# A nanobody against a Rhodobacterales CAP domain-containing protein

The target is a CAP domain-containing protein from Rhodobacterales, possibly a single domain of it: MRLTKSIVALALGSAILAGCNNTGSAPGPEEVRASVSVAPRAELVAAAIVNAQRKRMGLAELEYAPQVSGIARLFASEVSNQTSLSHQSASGAGPGDRLAAGGVQACTFAENIARGQTSPEDVVQSWMASPPHRANILNSRATQYGLGYDPEGQAWVLLLVKPC

The starting nanobody, numbered sequentially rather than by an antibody scheme, is: QVQLVETGGGLVQAGGSLRLSCAASGNILNLTFMGWFRQAPGKQRELVAAINRNGRTNYADSVKGRFTISRDNTKGSVYLQMNSLKPEDTAVYYCAASAQIGQNSWESYWGRGTQVTVSS

Modelled complex:
């Protein structure tokens, strides 16, 4: 008579991930950097029109900031899916939270969003026809821009910043 | 205009705790974002923790479960409880806040920083 001890089978708990991007987290600098690539033509054309408007008003052209554009592009993807347009993500993160989480230290910043315009000309024209959006584009304190376009939902995000 | 002053930094042994405080003064009613950033020598400044007016928080992955941010909207204060400190947490810690100054525009303010040093 012998007793054999059963071996506890292990269940290997692979830690699985769940993409830890719950709606309460704004993208960090690595995720933002991964979203930065050669800017799509639509973003380049919209930025050129923004800078043309600033030049007409005697303002300095805004410098392209890749990290700011990555932040704008990631938020444009969220805006595409919003029920109502909002500068806050589903978590309540506003533009300042998104800039900070993405590693941008801005001392002045503003954000324009839009959805439904399918051309760069239409989106900038719409912003310029709206006094609060026009004021953001013509803000003389801003020195850099980031611009994101999500073609899936035709969502546009323009961030204007003065870095610290 | 908003001014931010950090306190509570210092030298602590690994495994220890510190509590940072940041007091805002000036036009504090429109503060939306408040948060803590840190910068170690030779590194870029990074977000540690943020909290919006509604109390929603965001943490860097490296500090989740160890650090807790909290906020007193009446005083315009933000706090960072840092537990289980590691030498990698050694940095200057900066308080930051954003105030809305117009429709869809904001200004950010930064404190001068407080040193946190974690010895092994």
């Amino acid at each position: 008579m012998r007793l054999t001890k059963s071996i506890v089978a292990l269940a290997l708990g692979s830690a699985i991930l769940a993409g830890c991007n719950n709606t309460g987290s704004a993208p960090g600098p690595e995720e933002v950097r991964a979203s930065v690539s050669v800017a799509p033509r639509a973003e380049l054309v919209a930025a050129a029109i923004v800078n043309a408007q600033r030049k007409r008003m005697g303002l300095a052209e805004l410098e392209y900031a890749p990290q700011v554009s990555g932040i704008a592009r990631l938020f444009a993807s969220e805006v595409s899916n919003q029920t109502s347009l909002s500068h806050q993500s589903a978590s309540g993160a506003g533009p300042g939270d998104r800039l900070a989480a993405g590693g941008v230290q801005a001392c002045t910043f503003a954000e324009n969003i839009a959805r439904g315009q399918t051309s760069p000309e239409d989106v900038v024209q719409s912003w310029m026809a709206s006094p609060p959006h026009r004021a953001n584009i013509l803000n003389s304190r801003a020195t850099q821009y980031g611009l994101g376009y999500d073609p899936e939902g035709q969502a546009w995000v323009l961030l204007l910043v003065k870095p610290c | 205009q908003v001014q931010l002053v950090e306190t509570g930094g210092g030298l602590v042994q690994a495994g220890g705790s510190l509590r940072l405080s940041c007091a805002a003064s000036g036009n504090i009613l429109n503060l939306t974002f408040m948060g803590w950033f840190r910068q170690a020598p030779g590194k870029q400044r990074e977000l540690v923790a943020a909290i919006n007016r509604n109390g929603r928080t965001n943490y860097a992955d490296s500090v989740k479960g160890r650090f807790t941010i909290s906020r007193d909207n009446t005083k315009g204060s933000v706090y960072l409880q840092m537990n289980s400190l590691k030498p990698e947490d050694t940095a200057v810690y900066y308080c930051a806040a954003s105030a809305q100054i117009g429709q869809n525009s904001w200004e950010s303010y930064w404190g001068r920083g407080t040193q946190v040093t974690v010895s092994s």

All structures here are computed, and every binding outcome is a prediction drawn from them, not a measurement.

## CDR3 and the target strands

The first mutant combines S98Y and S105W in CDR3, and the model finds it about as likely to bind as the starting design. Binder S98 lies against target F109, and tyrosine keeps that contact while reaching G96. At position 105, serine rests on target A110 alone, whereas tryptophan spreads over T108, F109, A110, N136 and N139 and hydrogen-bonds to T108. The backbone of binder W106 also gains a bond to T108. The extra contacts bring no net predicted benefit, so the starting design remains the parent, the design on which the next mutant is built.

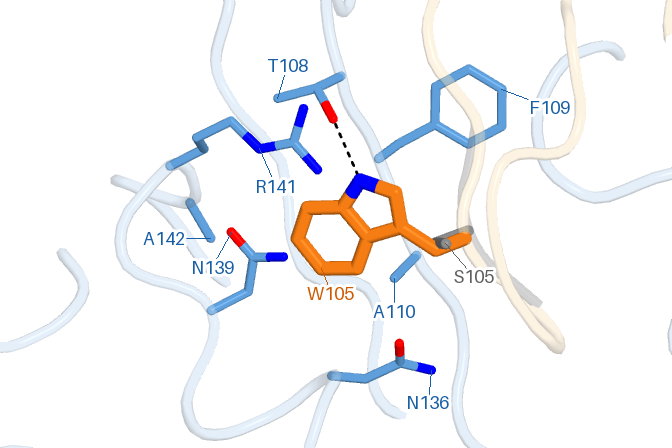
S105W is shown with the old side chain in gray, the new one in orange, and target residues including T108, F109, A110 and N136 in blue. The close-ups each come from a single predicted structure, whose polar contacts are dashed; the text follows the consensus of the predictions, so the two can differ.

N104G, also in CDR3, makes the nanobody more likely to bind, by the model. The asparagine packs against target H87 and hydrogen-bonds to it, while its backbone bonds to E111 and N136. Glycine gives up the H87 contacts but keeps both backbone bonds. Binder W106 now meets H87, and the backbone of binder Q103 gains a bond to target N136. Removing the side chain probably lets the loop settle more comfortably, with glycine's flexibility easing the backbone pairing. This mutant becomes the parent.

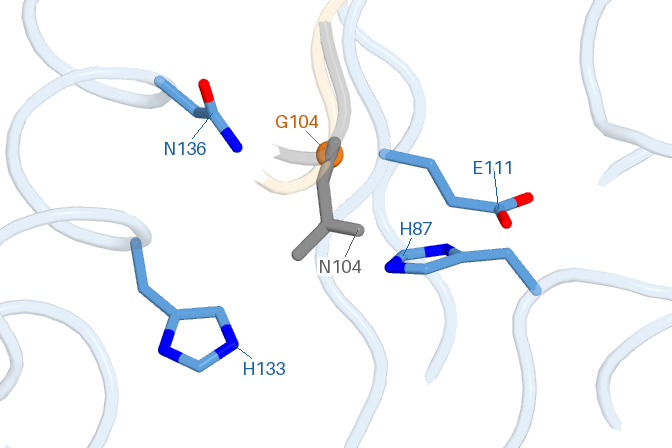
N104G is shown beside target H87, E111, H133 and N136.

## CDR2 and the neighboring interface

With the CDR2 substitutions N54V and T57A, the model rates binding as far more likely. N54 only brushes target Q88, and valine lightly contacts Q88, S91 and G92. T57 has no lasting contact, while alanine grazes target T23, G24 and S25. The clearer changes occur elsewhere. Binder N52 trades its hydrogen bond to the target G92 backbone for packing and a hydrogen bond with S25. In the framework, F37 moves from target A100 to Q105, and L47 leaves A101.

A smaller residue at 57 may let CDR2 approach the target's S25 loop, but the light contacts of the two new residues explain little, and neither can be credited alone. Both are carried forward.

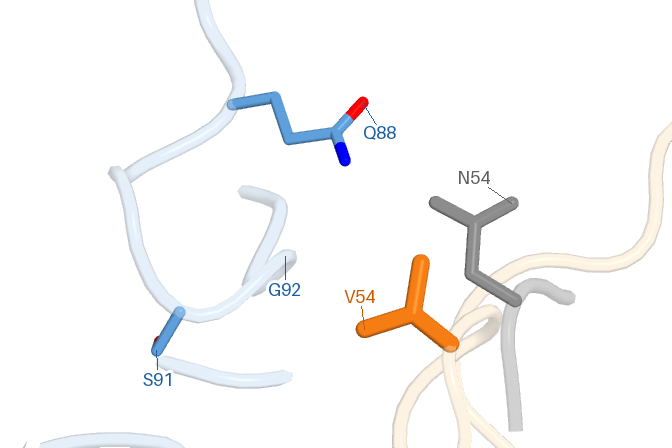
N54V is shown near target Q88, S91 and G92.

Pairing R56T in CDR2 with Q103E in CDR3 leaves the mutant less likely to bind in the model. The long R56 side chain lies against target S25 and S91 and hydrogen-bonds to the N22 backbone. Threonine contacts G24 and S25 but reaches neither N22 nor S91, and binder N58 loses its bond to the target A26 backbone. E103 reproduces the contacts of glutamine, packing against target P132 and bonding through its backbone to N136. The losses point toward position 56, although this pair cannot exclude a cost from the new charge at 103. The parent is unchanged.

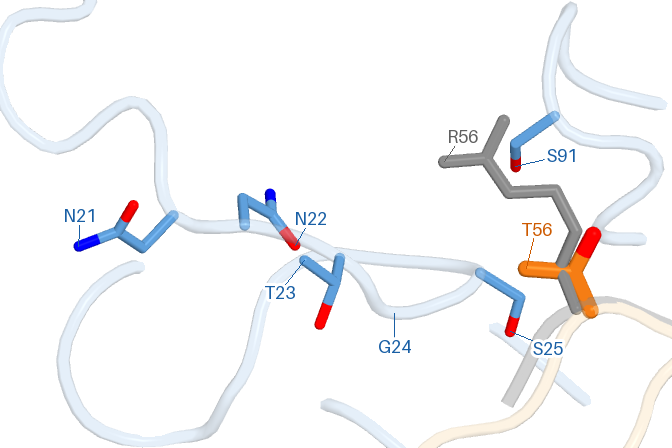
R56T is shown with target residues N21 through S25 and S91.

The mutant carrying R53S in CDR2 and S105L in CDR3 is, by the model, more likely to bind than its parent. R53 skims target G92, and serine makes similarly faint contact with L17, Q88 and G92. In this parent, S105 lightly touches target F109, A110 and N136, and leucine extends that loose contact to T108 and N139. Binder E107 stops packing against T108. Leucine may cover some of the strand surface, and serine may spare a bulky charge near the interface, but the contacts do not establish either explanation. The pair is kept in the new parent.

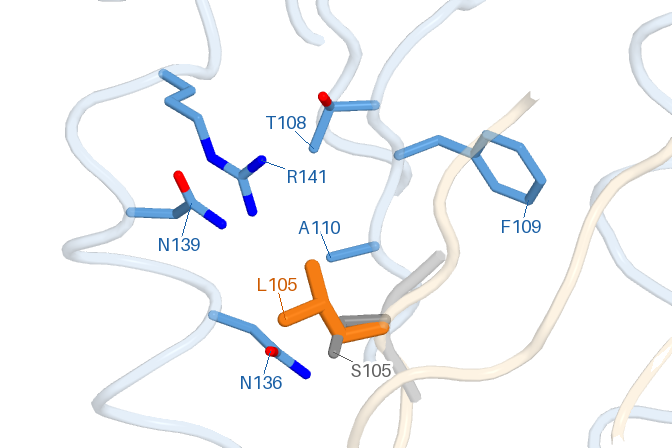
S105L is shown against target T108, F109, A110, N136, N139 and R141.

A57M with N58H, both in CDR2, makes binding far less likely according to the model. In the current parent, A57 packs against target G19 and pairs backbone to backbone with S25. N58 hydrogen-bonds to the backbone of target S25 and A26 and packs against S25 and A101. Methionine and histidine manage only glancing contacts around T23 and G24, with histidine also near A101. The nanobody shifts, and although its L105 gains contact with target A110, F33 leaves G96 and N52 loses its bonds to S25 and S91. Backbone pairing needs a close approach, which the larger side chains plausibly obstruct. Neither substitution is kept.

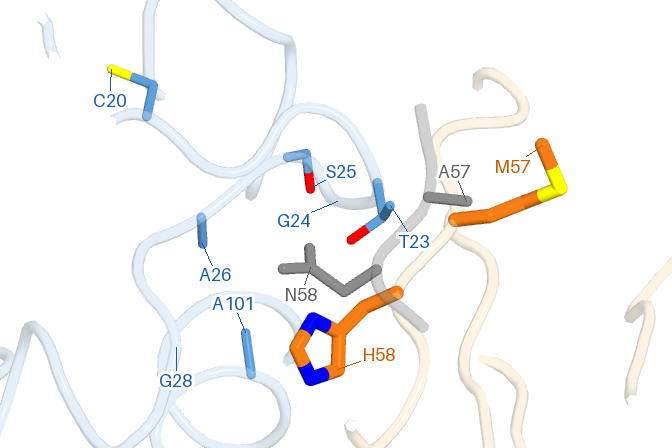
A57M and N58H are shown near target T23, G24, S25, A26 and A101.

The model also judges F33I in CDR1 with N52S in CDR2 far less likely to bind. The F33 ring covers G96, D97 and A100 on a target helix, while isoleucine reaches only D97. N52 bridges several parts of the target, hydrogen-bonding to S25 and the S91 backbone and packing against S25, G92 and D97. The shorter serine holds none of them. As the nanobody repositions, its residues 56, 57 and 58 each lose a contact with S25, and new packing by R45 and L105 does not compensate. CDR2 appears to grip as a cooperative unit, though either substitution could have unsettled it. The parent stays.

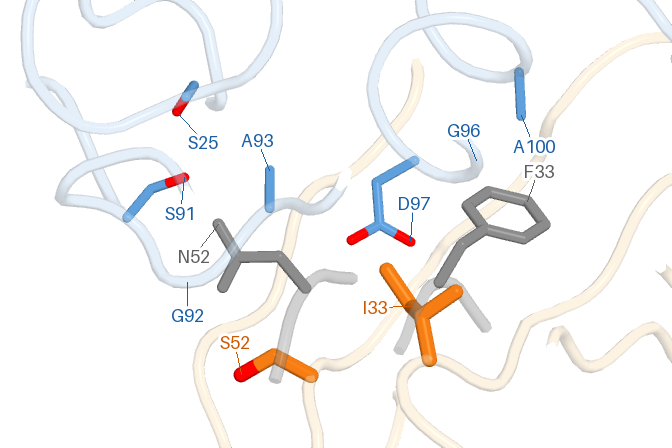
F33I and N52S are shown with target S25, S91, G92, G96, D97 and A100.

## The polar positions of CDR3

Introducing Q103Y and E107Y together yields a mutant that the model considers far less likely to bind. In the parent, Q103 rests on target P132 and bonds through its backbone to N136, while E107 hydrogen-bonds to target T108 and forms a salt bridge with R141. The mutant cannot be placed reliably on the target, so its contacts cannot be interpreted. Tyrosine lacks the negative charge that pairs with arginine, which is one plausible cost, but the bulk of either ring may also matter. Both substitutions are dropped.

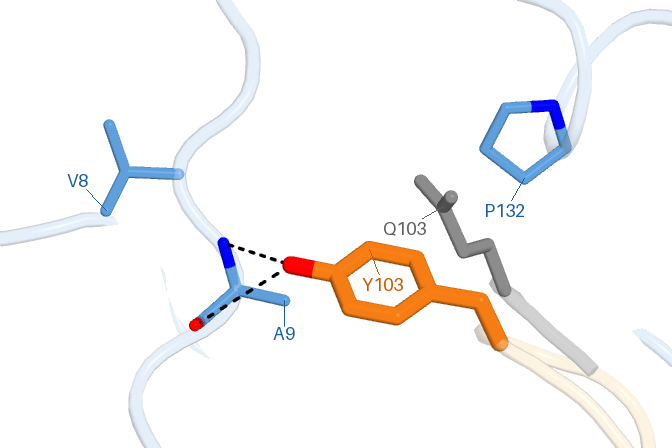
Q103Y is shown with target V8, A9 and P132.

Q103E alone leaves the modeled likelihood of binding essentially unchanged. Glutamate is nearly the same shape as glutamine and keeps both the packing against target P132 and the backbone bond to N136. The position therefore seems to tolerate a negative charge. This also suggests that R56T caused the earlier decline of the R56T and Q103E mutant, though that comparison used a different parent. Q103 is retained.

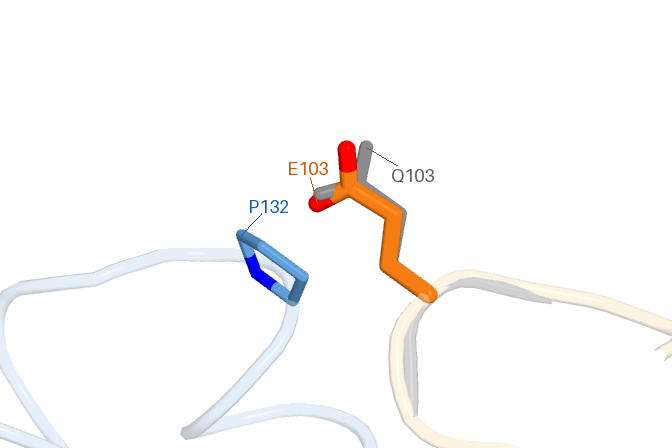
Q103E is shown beside target P132.

## The target loops and helix around CDR1 and CDR2

When A57L is combined with Y59R, the nanobody is far less likely to bind, by the model. Leucine loses alanine's packing against target G19 and its backbone pairing with S25, merely grazing T23 through S25. Y59 hydrogen-bonds to the target G19 backbone and lies against N21, whereas arginine finds no stable partner. Binder N52 again loses its bonds to S25 and S91. In the framework, R45 exchanges a hydrogen bond to target Q105 for packing, and F37 and L47 meet A100. As with methionine, a large side chain at 57 accompanies a loosened CDR2, though R59 may contribute. The parent is retained.

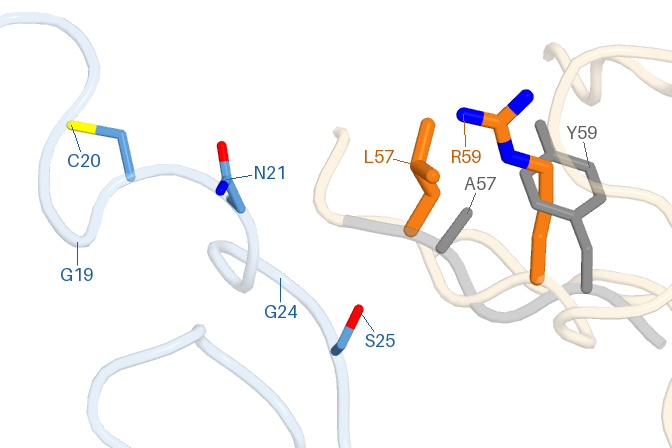
A57L and Y59R are shown with target G19, C20, N21, G24 and S25.

For F33L with L105Q, the model again makes binding far less likely. Leucine at 33 keeps target G96 and D97 but loses A100. Glutamine at 105 sits as loosely as the leucine it replaces and no longer reaches target T108. The binder shifts, N52 loses both hydrogen bonds, and R45 loses one to target Q105, although R56 picks up the S91 backbone and L47 meets A100. Both aliphatic replacements for F33 cover less of the helix, suggesting that the flat ring helps seat the nanobody, but neither is tested alone. This pair is discarded.

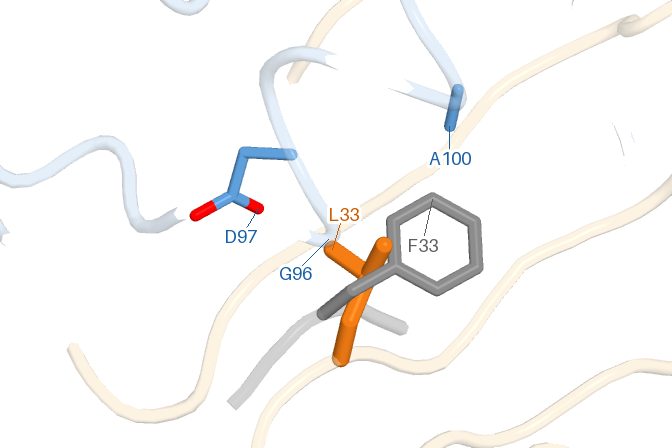
F33L is shown against target G96, D97 and A100.

Y59M in CDR2 is about as likely to bind as the parent in the model. Methionine gives up tyrosine's hydrogen bond to the target G19 backbone and its packing against N21, with no steady replacement. Those contacts thus appear dispensable. That makes A57L the stronger suspect in the A57L and Y59R mutant, although arginine adds a charge that methionine does not. Y59 stays.

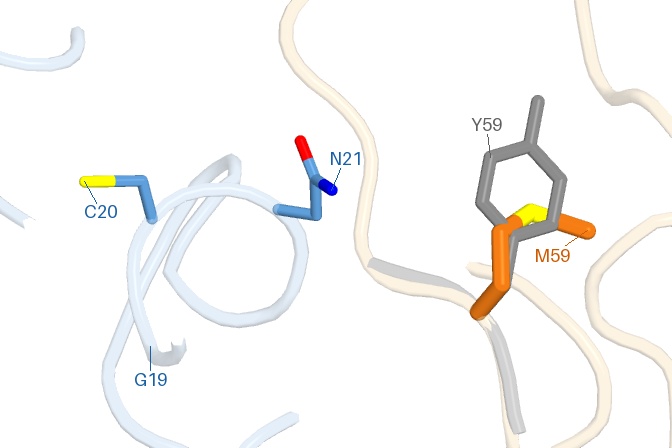
Y59M is shown near target G19, C20 and N21.

Together, S53D and L105T leave the nanobody far less likely to bind, by the model. Of serine's faint contacts with target L17, Q88 and G92, aspartate keeps only Q88. Threonine at 105 replaces leucine's broad, light touch with packing against target A110 and a hydrogen bond to N136. Yet the binder moves, and N52 loses its bonds to S25 and S91 and its packing against G92, gaining only a bond to the G92 backbone. A new hydrogen bond in one loop may be poor compensation for disturbing another. The contacts do not show which substitution drives the movement, and neither is kept.

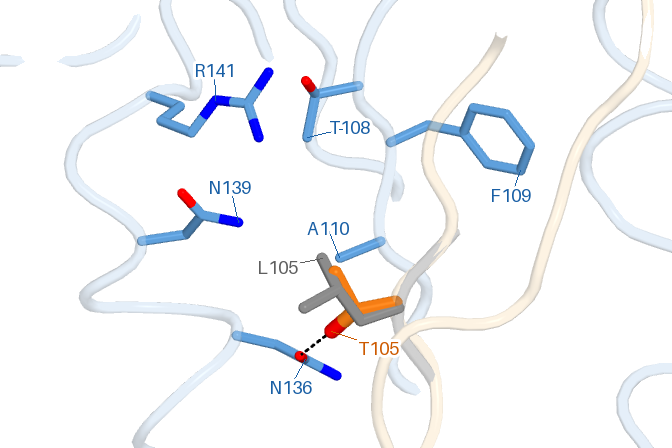
L105T is shown with target T108, F109, A110, N136, N139 and R141.

## The early part of CDR3

Q100E makes no appreciable difference to how likely the model finds binding. Neither glutamine nor glutamate makes a lasting contact with the target, so the added charge presumably remains in solvent. The parent keeps Q100.

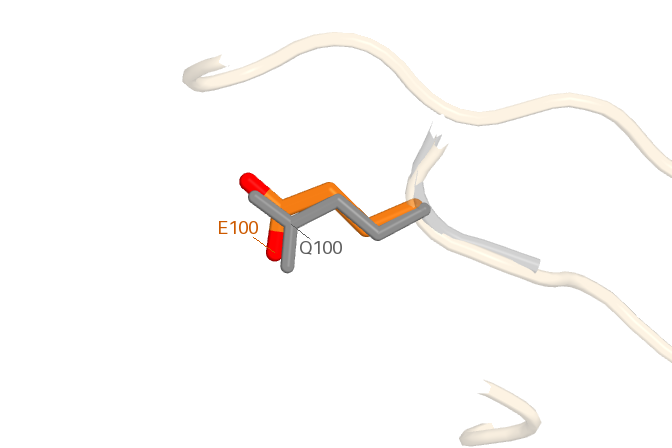
Q100E is shown with no target residue close enough to be drawn.

The mutant with S98G and I101L is far less likely to bind, in the model's estimate. Glycine removes serine's contact with target F109. I101 has no regular partner, and leucine only brushes target R141. The nanobody shifts, and its framework residues F37 and W110 gain contacts with target A100 and Q105, while N52 loses its bond to S25 and its packing against G92 and D97. Unlike at position 104, glycine here may loosen a loop that needs support, but I101L could share the responsibility. The parent stands.

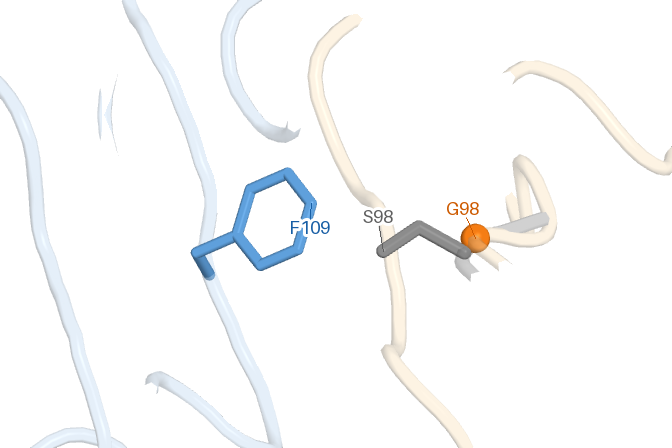
S98G is shown beside target F109.

## The resulting design

The best design carries R53S, N54V, T57A, N104G and S105L. By the model it is far more likely to bind than the starting nanobody, and its interface is predicted with confidence.

Its sequence is: QVQLVETGGGLVQAGGSLRLSCAASGNILNLTFMGWFRQAPGKQRELVAAINSVGRANYADSVKGRFTISRDNTKGSVYLQMNSLKPEDTAVYYCAASAQIGQGLWESYWGRGTQVTVSS

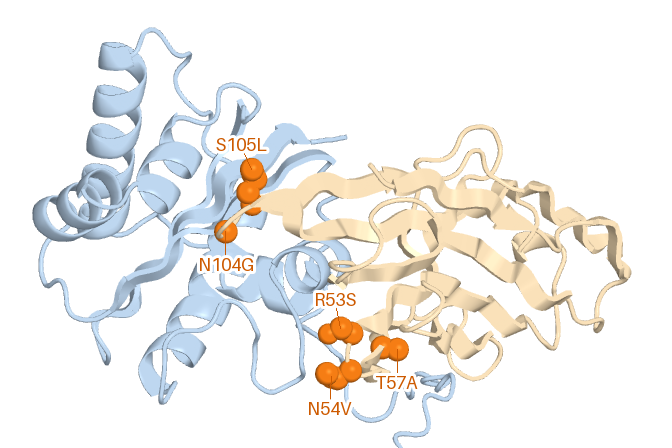
The whole complex is shown with the target in pale blue, the binder in pale orange, and side chains that differ from the start as orange spheres.

## What this target wants from a binder

The predictions favor a CDR3 that pairs closely with the target backbone. Binder G104, W106 and S108 bond to target E111, F109 and C107, respectively. Glycine is preferred to asparagine at 104, the only gain traced to a single substitution. The large W106 ring covers target H87, P95 and F109, the acidic E107 meets R141, and S98 rests on F109. Leucine at 105 belongs to an improved pair, while glutamine and threonine appear only in much poorer ones.

The predictions also favor a CDR2 held against the target loop around S25. That suggests a small residue at 57, hydrogen-bonding asparagines at 52 and 58, and a long arginine at 56, with the aromatic F33 covering the nearby target helix. The framework adds support: binder residues 69 to 72 run along target I16 to G19, F37 and R45 meet target Q105, and W110 meets C164.

Glutamate at 100 or 103 and methionine at 59 are tolerated without predicted gain. The changes to avoid, all inferred from paired substitutions, are bulk at 57 or 58, shorter side chains at 52 or 56, loss of the ring at 33, aspartate at 53, glycine at 98, and tyrosines at 103 and 107 together. Above all, the predictions favor preserving the hydrogen bond from binder N52 to target S25, which disappears in every much poorer mutant whose contacts can be read.